# Mutating a nanobody against a rhodanese-like protein

The starting design is a 126-residue nanobody that sits against a rhodanese-like domain-containing protein from Jeotgalicoccus, with its CDR3 loop laid along one of the target's strands. All structures and outcomes here are computed, and none has been measured. Residues are numbered sequentially along each chain, not by an antibody scheme.

Target sequence: MDININEINTVLGKDGKVVIDVRETEELKETGFIPGAVHYPLSTFNLDELTLDKSKEYYLVCKSGGRSKRVQDHMLLHGYNANNIEGGMSEYHGVRSYF

Starting nanobody: QVQLQESGGGLVQAGGSLTLSCAVSGLTSSKYEVGWFRQAPGKEREFVAAIIWDLGTTYYTDSVKGRFTISRDNAKNTVFLQMNSLKPEDTAVYYCAASRARNLSGVPSAELFPYWGQGTQVTVSS

Predicted starting complex, target first:
């Protein structure tokens, strides 16, 4: 299911749904991040460590959708329910938290 | 290979203190989260406290706030859980866990942690 970044509240904090931000730490420090998201930087992303619950739905976020699409593809190959968020943080108008 | 080794558990009277340690080896960067979970007999494993190593950000479950403190020692690759004002309800096996996925502002879910220690027993007598 394709959803836009500004529809993130339809999945954020919902049972069985996990939002993952794959941007690097410095990007989060500069722009803030979506509260309640899990941070898994692309630079340390490791498929062999990916032992997440396959019954859950994962929603992947980056700046504009490219990096999160690559992570989506990798997760789909490993049997996860992974969804890419269109628009990314560059188009996000909602609540942000900062470190 | 990532390995976690807990230590410091034991028997203590209510109101007393213990310090748990988790020695972490095999991680190739500082971009990880280390958490403590606990499991009492007949109950599900529950989150206690976590620290995001490179950021220093800490999180606590409500029932331990003000009593427990999580910290790290970079030179020893060790995470500590200082437990003060212990209550019989704190009795559990305490597990150290680690993940490269980090929780940004919420209670960490155990399912996001691929690496676990064997656990250390904490028993608080009344």
């Amino acid at each position: 299911m394709d959803i836009n970044i500004n529809e993130i509240n339809t999945v954020l904090g919902k049972d069985g749904k996990v939002v993952i931000d794959v941007r690097e730490t410095e990007e989060l420090k500069e722009t803030g991040f979506i509260p309640g998201a899990v941070h898994y930087p692309l630079s340390t992303f490791n498929l062999d460590e990916l032992t997440l619950d396959k019954s859950k739905e994962y929603y992947l976020v980056c700046k504009s959708g490219g990096r999160s699409k690559r992570v989506q593809d990798h997760m789909l190959l490993h049997g996860y329910n992974a969804n890419n968020i269109e628009g990314g943080m560059s188009e996000y108008h909602g609540v942000r938290s900062y470190f | 290979q990532v390995q976690l080794q807990e230590s410091g558990g034991g028997l203590v009277q209510a109101g007393g203190s213990l310090t748990l340690s988790c020695a972490v080896s095999g991680l190739t960067s500082s971009k990880y989260e280390v958490g403590w979970f606990r499991q009492a007999p007949g109950k599900e494993r529950e989150f206690v406290a976590a620290i995001i190593w490179d950021l220093g950000t800490t999180y606590y479950t409500d029932s331990v706030k003000g009593r427990f403190t999580i910290s790290r020692d970079n030179a020893k690759n060790t995470v500590f859980l200082q437990m003060n004002s212990l209550k019989p309800e704190d009795t559990a096996v305490y597990y150290c866990a680690a993940s490269r996925a980090r929780n940004l502002s919420g209670v960490p879910s155990a399912e996001l942690f691929p690496y676990w220690g064997q656990g250390t027993q904490v028993t608080v007598s009344s």

In CDR3, Arg102 and Leu104 form backbone hydrogen bonds with target His39 and Ala37, while Ala101 and Leu112 rest on target Tyr40 and Val38. Binder Arg100 and Tyr115 both reach Glu49 in a target loop. From CDR1, Lys31 pairs with target Glu24, and from CDR2, Leu55 touches target Thr25 and Phe99.

Each mutation is made in the working design, meaning the best one so far, and is compared with it.

## Phenylalanine in place of Leu104

Phenylalanine in place of Leu104 gives a looser predicted binder than the starting design. The leucine sits among target Leu28, Phe33, Ala37, His39 and Phe99. Phenylalanine keeps most of these neighbours but loses Ala37, including the backbone hydrogen bond, and binder Lys31 lets go of target Ser43 and Thr44. The larger ring may displace the loop, even though its hydrophobic character suits the site.

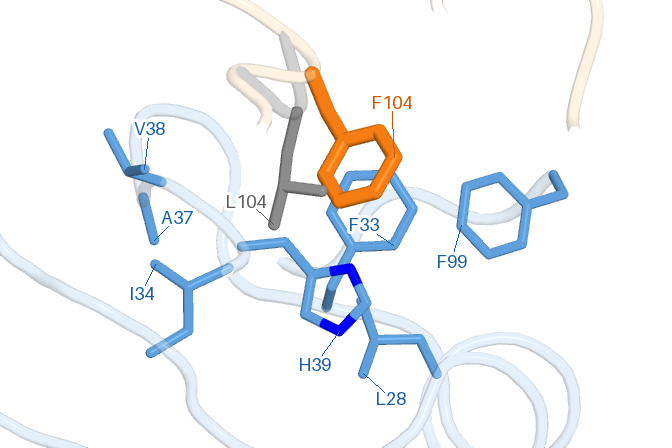
Phenylalanine (orange) in place of Leu104 (gray), with target residues including Leu28, Phe33, Ala37, His39 and Phe99 in blue. Only one of the repeated predictions is pictured each time, with dashes for its possible hydrogen bonds; the discussion ignores those that don't recur across predictions.

## Valine in place of Leu112

The design with valine in place of Leu112 is predicted to bind worse. Leucine packs against target Val38, whereas valine only grazes Val38 and Leu52. Both side chains are hydrophobic, so the likely problem is valine's shorter reach. Leucine stays.

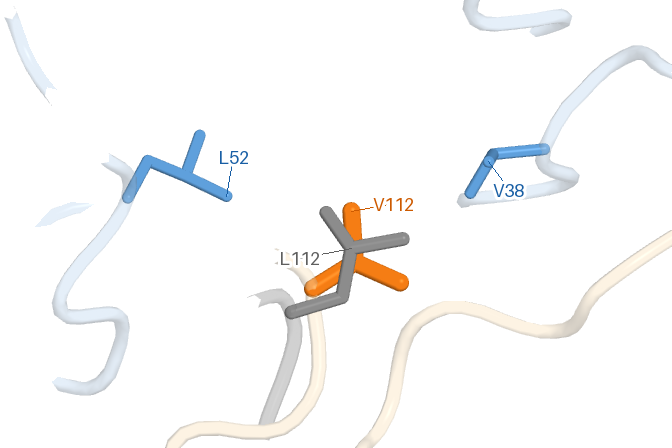
Valine in place of Leu112, beside target Val38 and Leu52.

## Glutamate in place of Leu104

With glutamate in place of Leu104, the binder loses a great deal of predicted affinity. No reliable bound arrangement emerges, so there are no new contacts to inspect. Leucine's surroundings suggest a reason: a carboxylate would have to shed water to enter a largely nonpolar patch, with little to repay that cost.

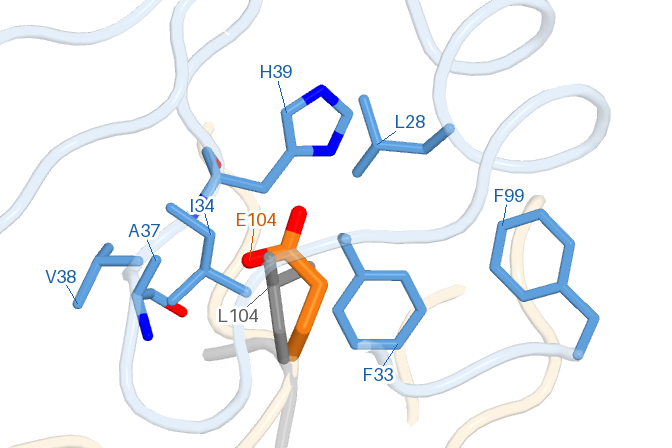
Glutamate in place of Leu104, with target Leu28, Phe33, Ala37, His39 and Phe99.

## Phenylalanine in place of Arg102

Phenylalanine goes in place of Arg102, and computed binding deteriorates sharply. Arginine hydrogen-bonds to target Thr25 and His39, lies against His39 and pairs with its backbone. The variant cannot be placed on the target with confidence. A rigid ring with no hydrogen-bonding groups is plausibly a poor substitute for a flexible, polar side chain here.

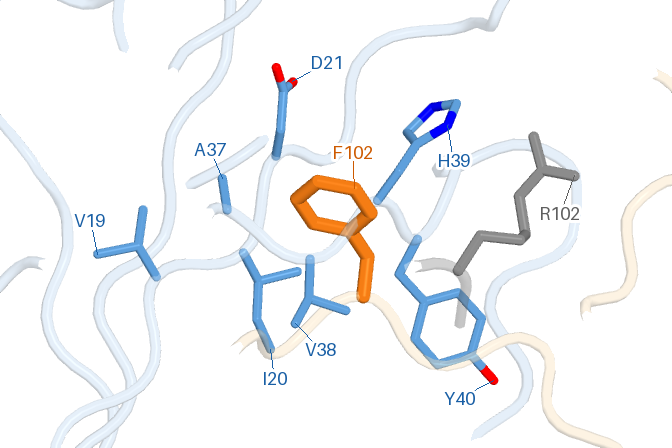
Phenylalanine in place of Arg102, laid onto the earlier design's pose near target Asp21, Val38, His39 and Tyr40.

## Glycine in place of Pro114

This design has glycine in place of Pro114, and it is modelled as a looser binder than the working design. Proline rests on target Thr51, while glycine merely brushes Glu49. A new hydrogen bond from the backbone of binder Glu111 to target Thr51 does not appear to compensate. Removing the ring probably costs both packing surface and loop stiffness, and the starting design remains the working design.

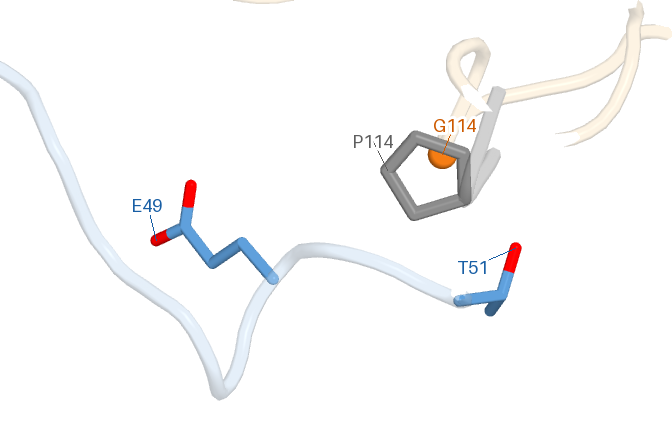
Glycine in place of Pro114, near target Glu49 and Thr51.

## Isoleucine in place of Asp54

The design with isoleucine in place of Asp54, in CDR2, is expected to bind far better, and it becomes the working design. Direct contacts explain little: aspartate only skims target Thr25, and isoleucine only skims Thr25 and Glu26. Elsewhere, binder Ile52 gains packing against target Phe99, and binder Pro114 against Glu49. Binder Arg100 and Glu111 lose their packing against target Tyr40 and Lys56, and Arg102 loses its hydrogen bond to Thr25.

One reading is that the benefit comes from removing a negative charge near target Glu24 and Glu26. Like charges can repel without touching.

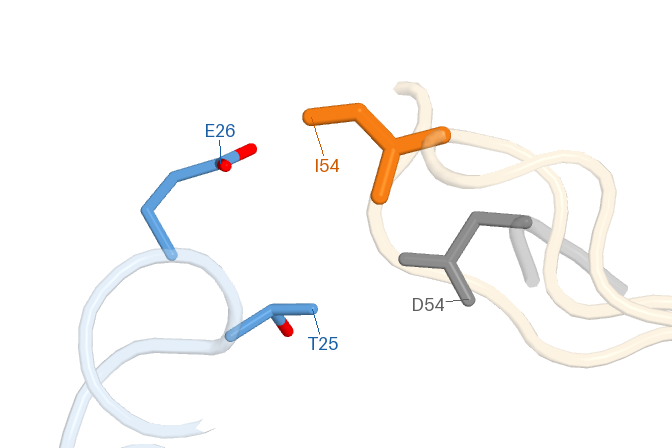
Isoleucine in place of Asp54, facing target Thr25 and Glu26.

## Asparagine in place of Lys31

With asparagine in place of Lys31, the binder roughly keeps its predicted affinity. Lysine forms a salt bridge with target Glu24, hydrogen-bonds to Ser43 and touches Thr44. Asparagine trades all of this for a hydrogen bond to Thr25. Polar contacts compete with water, which may be why lysine's are worth less than they appear. The working design keeps Lys31.

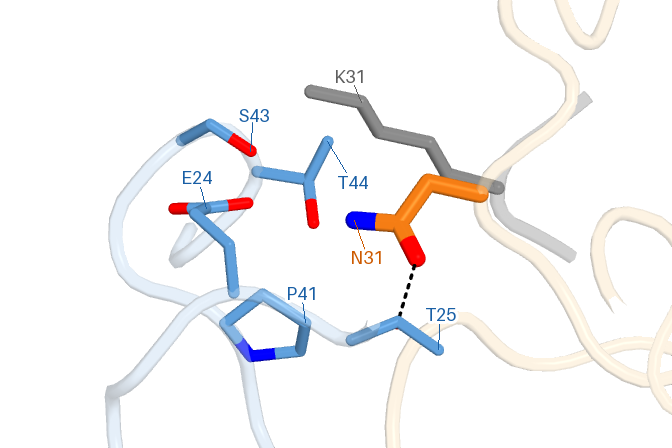
Asparagine in place of Lys31, with target Glu24, Thr25, Ser43 and Thr44.

## Leucine in place of Ala101

When leucine stands in place of Ala101, modelled binding falls steeply. Alanine's methyl group lies against target Tyr40, and the leucine variant has no trustworthy pose. Position 101 adjoins the stretch where the two backbones pair, so a bulkier side chain may hold the chains apart. A small residue at an interface does not always mean spare room.

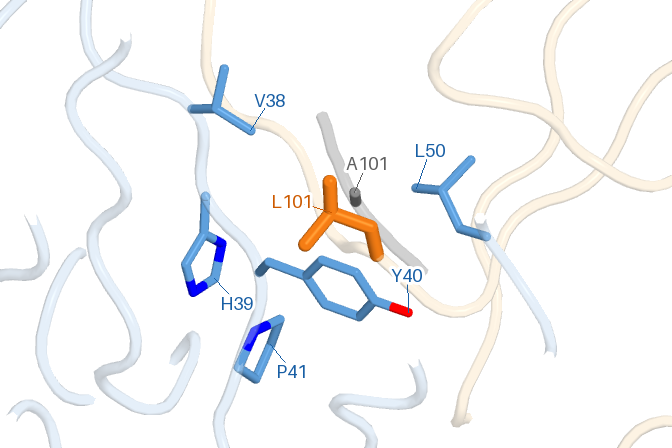
Leucine in place of Ala101, laid onto the earlier design's pose near target Val38, Tyr40, Pro41 and Leu50.

## Alanine in place of Asn103

Alanine in place of Asn103 yields a much looser predicted binder than the working design. Either residue makes only glancing contact with target Ala37 and Val38, but with alanine the neighbouring binder Arg102 loses a hydrogen bond to target His39. The direct contacts do not account for so large a drop. Asparagine may help shape CDR3 so that its neighbours can engage, and it is retained.

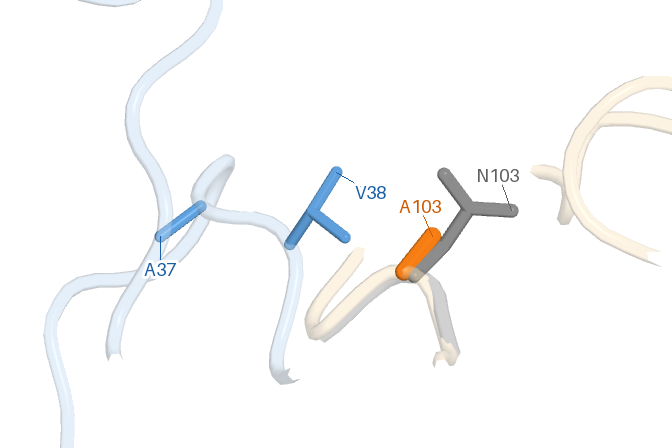
Alanine in place of Asn103, beside target Ala37 and Val38.

## Lysine in place of Arg100

The design with lysine in place of Arg100 is predicted to bind about equally well. Both residues lie against target Thr44 and Glu49 and form a salt bridge with Glu49. One long, positive side chain seems to do the job of the other, and the working design is unchanged.

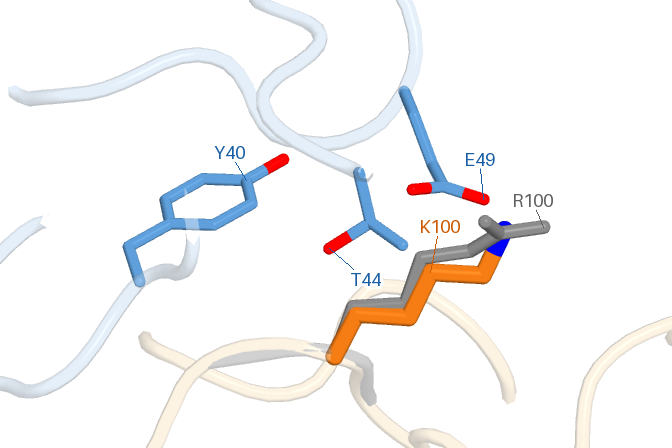
Lysine in place of Arg100, with target Tyr40, Thr44 and Glu49.

## Histidine in place of Arg100

With histidine in place of Arg100, the binder gains predicted affinity. Histidine still packs against target Thr44, but meets Glu49 through a hydrogen bond instead of packing and a salt bridge. The contacts alone do not show why this is better. Perhaps the compact ring gives up less freedom on binding than arginine or lysine does. His100 joins Ile54 in the working design.

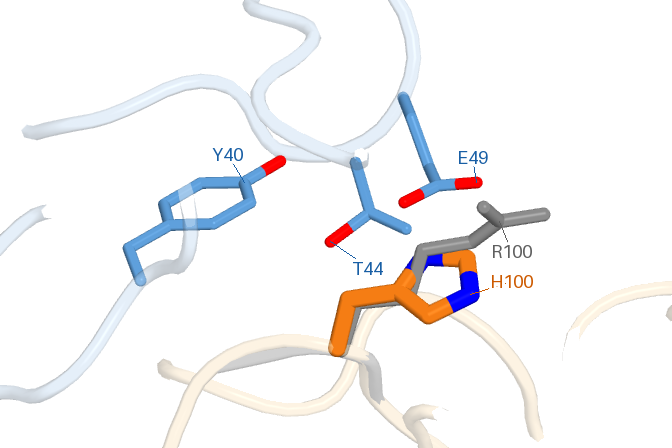
Histidine in place of Arg100, with target Tyr40, Thr44 and Glu49.

## Methionine in place of Tyr115

Methionine goes in place of Tyr115, and computed binding weakens. Tyrosine both leans on target Glu49 and hydrogen-bonds to it. Methionine hardly reaches that residue, and its side chain has no donor to offer a carboxylate. Binder Lys31 picks up packing against target Thr44, apparently too little to make up the loss.

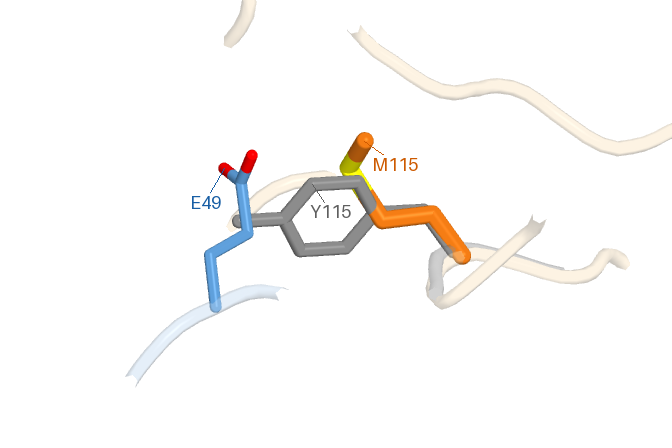
Methionine in place of Tyr115, near target Glu49.

## Serine in place of Tyr115

Here the mutation is serine in place of Tyr115, and the result is a looser predicted binder than the working design. Serine has a hydroxyl but makes no lasting contact with the target, although binder Lys31 again gains target Thr44. Together with methionine, this suggests that the position needs both reach and a hydrogen-bond donor. Tyrosine supplies both and stays.

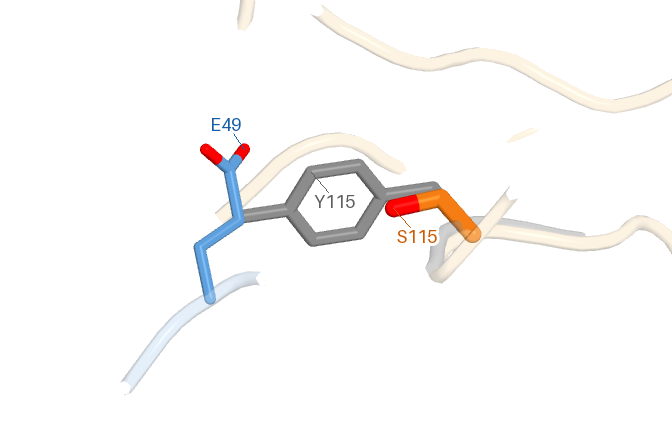
Serine in place of Tyr115, shown with target Glu49.

## Arginine in place of Pro114

The design with arginine in place of Pro114 is expected to bind far worse. In the working design, proline now packs against target Glu49 and Leu50. Arginine keeps Glu49, loses Leu50 and adds hydrogen bonds to the backbone of Asp48 and Glu49, while binder His100 gains contact with target Tyr40.

These contacts look attractive and do not explain the outcome. Since glycine also scores poorly here, a reasonable inference is that proline's constraint on the backbone helps hold CDR3 in shape.

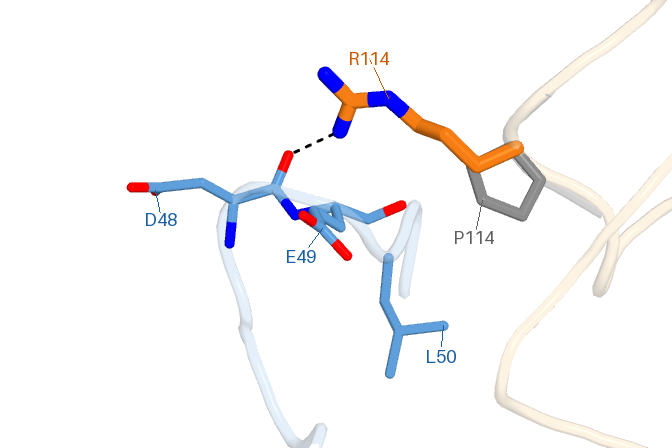
Arginine in place of Pro114, beside target Asp48, Glu49 and Leu50.

## Alanine in place of Ile54

With alanine in place of Ile54, the binder keeps about the same predicted affinity. In the current working design isoleucine rests against target Thr25, whereas alanine has no persistent contact. That packing therefore seems to contribute little, which supports the idea that the earlier gain comes mainly from removing aspartate. Ile54 is carried forward.

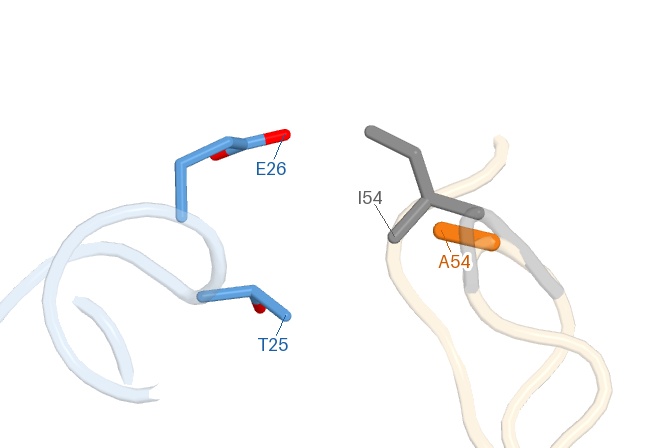
Alanine in place of Ile54, shown with target Thr25 and Glu26.

## Phenylalanine in place of Leu104, alongside Ile54 and His100

Phenylalanine again goes in place of Leu104, now with Ile54 and His100 present, and modelled binding deteriorates greatly. Leucine here contacts target Leu28, Phe33, Ala37, Val38, His39 and Phe99 and keeps its backbone hydrogen bond to Ala37. The variant finds no dependable pose, so contacts cannot show why the penalty is larger than before. Both results fit a site that accommodates leucine better than a broad aromatic ring.

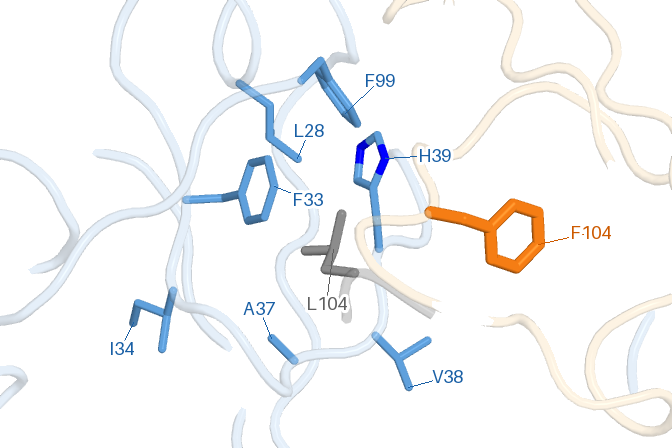
Phenylalanine in place of Leu104, laid onto the earlier design's pose among target Leu28, Phe33, Ala37, Val38, His39 and Phe99.

## The resulting design

The best design carries isoleucine in place of Asp54 and histidine in place of Arg100. It is predicted to bind far better than the starting nanobody, and its interface is modelled with confidence.

Final sequence: QVQLQESGGGLVQAGGSLTLSCAVSGLTSSKYEVGWFRQAPGKEREFVAAIIWILGTTYYTDSVKGRFTISRDNAKNTVFLQMNSLKPEDTAVYYCAASHARNLSGVPSAELFPYWGQGTQVTVSS

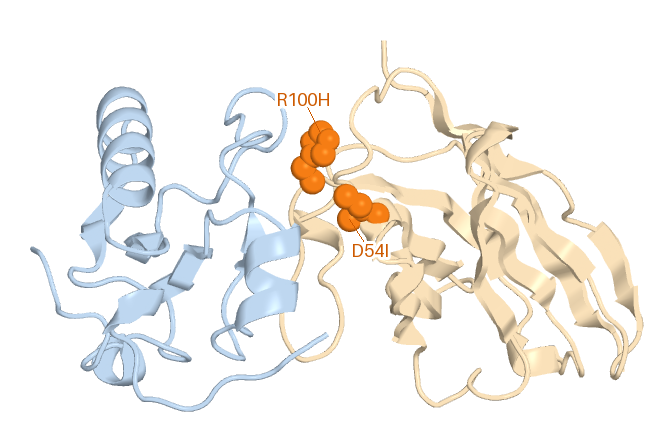
The whole final complex, with the target pale blue, the binder pale orange, and the Ile54 and His100 side chains as orange spheres.

## What this target wants from a binder

The predictions favor a CDR3 that pairs its backbone with target Ala37 and His39 and fits closely on either side. That means a small residue at binder position 101 against target Tyr40, arginine at 102 hydrogen-bonding to His39, and leucine at 104 in the patch formed by Leu28, Phe33 and Phe99. Position 112 wants a hydrophobic side chain long enough to reach target Val38. Binder Asn103 and Pro114 are worth keeping, probably for the shape they give the loop.

Around target Glu49, the predictions favor hydrogen bonds from tyrosine at binder position 115 and histidine at 100, where a salt bridge is not required. At position 54, isoleucine and alanine serve about equally, and position 31 accepts lysine or asparagine.

The changes to avoid in the binder are aspartate at 54, glutamate or phenylalanine at 104, extra bulk at 101, phenylalanine at 102, a shorter side chain at 103 or 112, and the loss of Pro114 or Tyr115. Across these designs, predicted binding appears to depend more on fit, loop shape and the absence of charge repulsion than on adding contacts.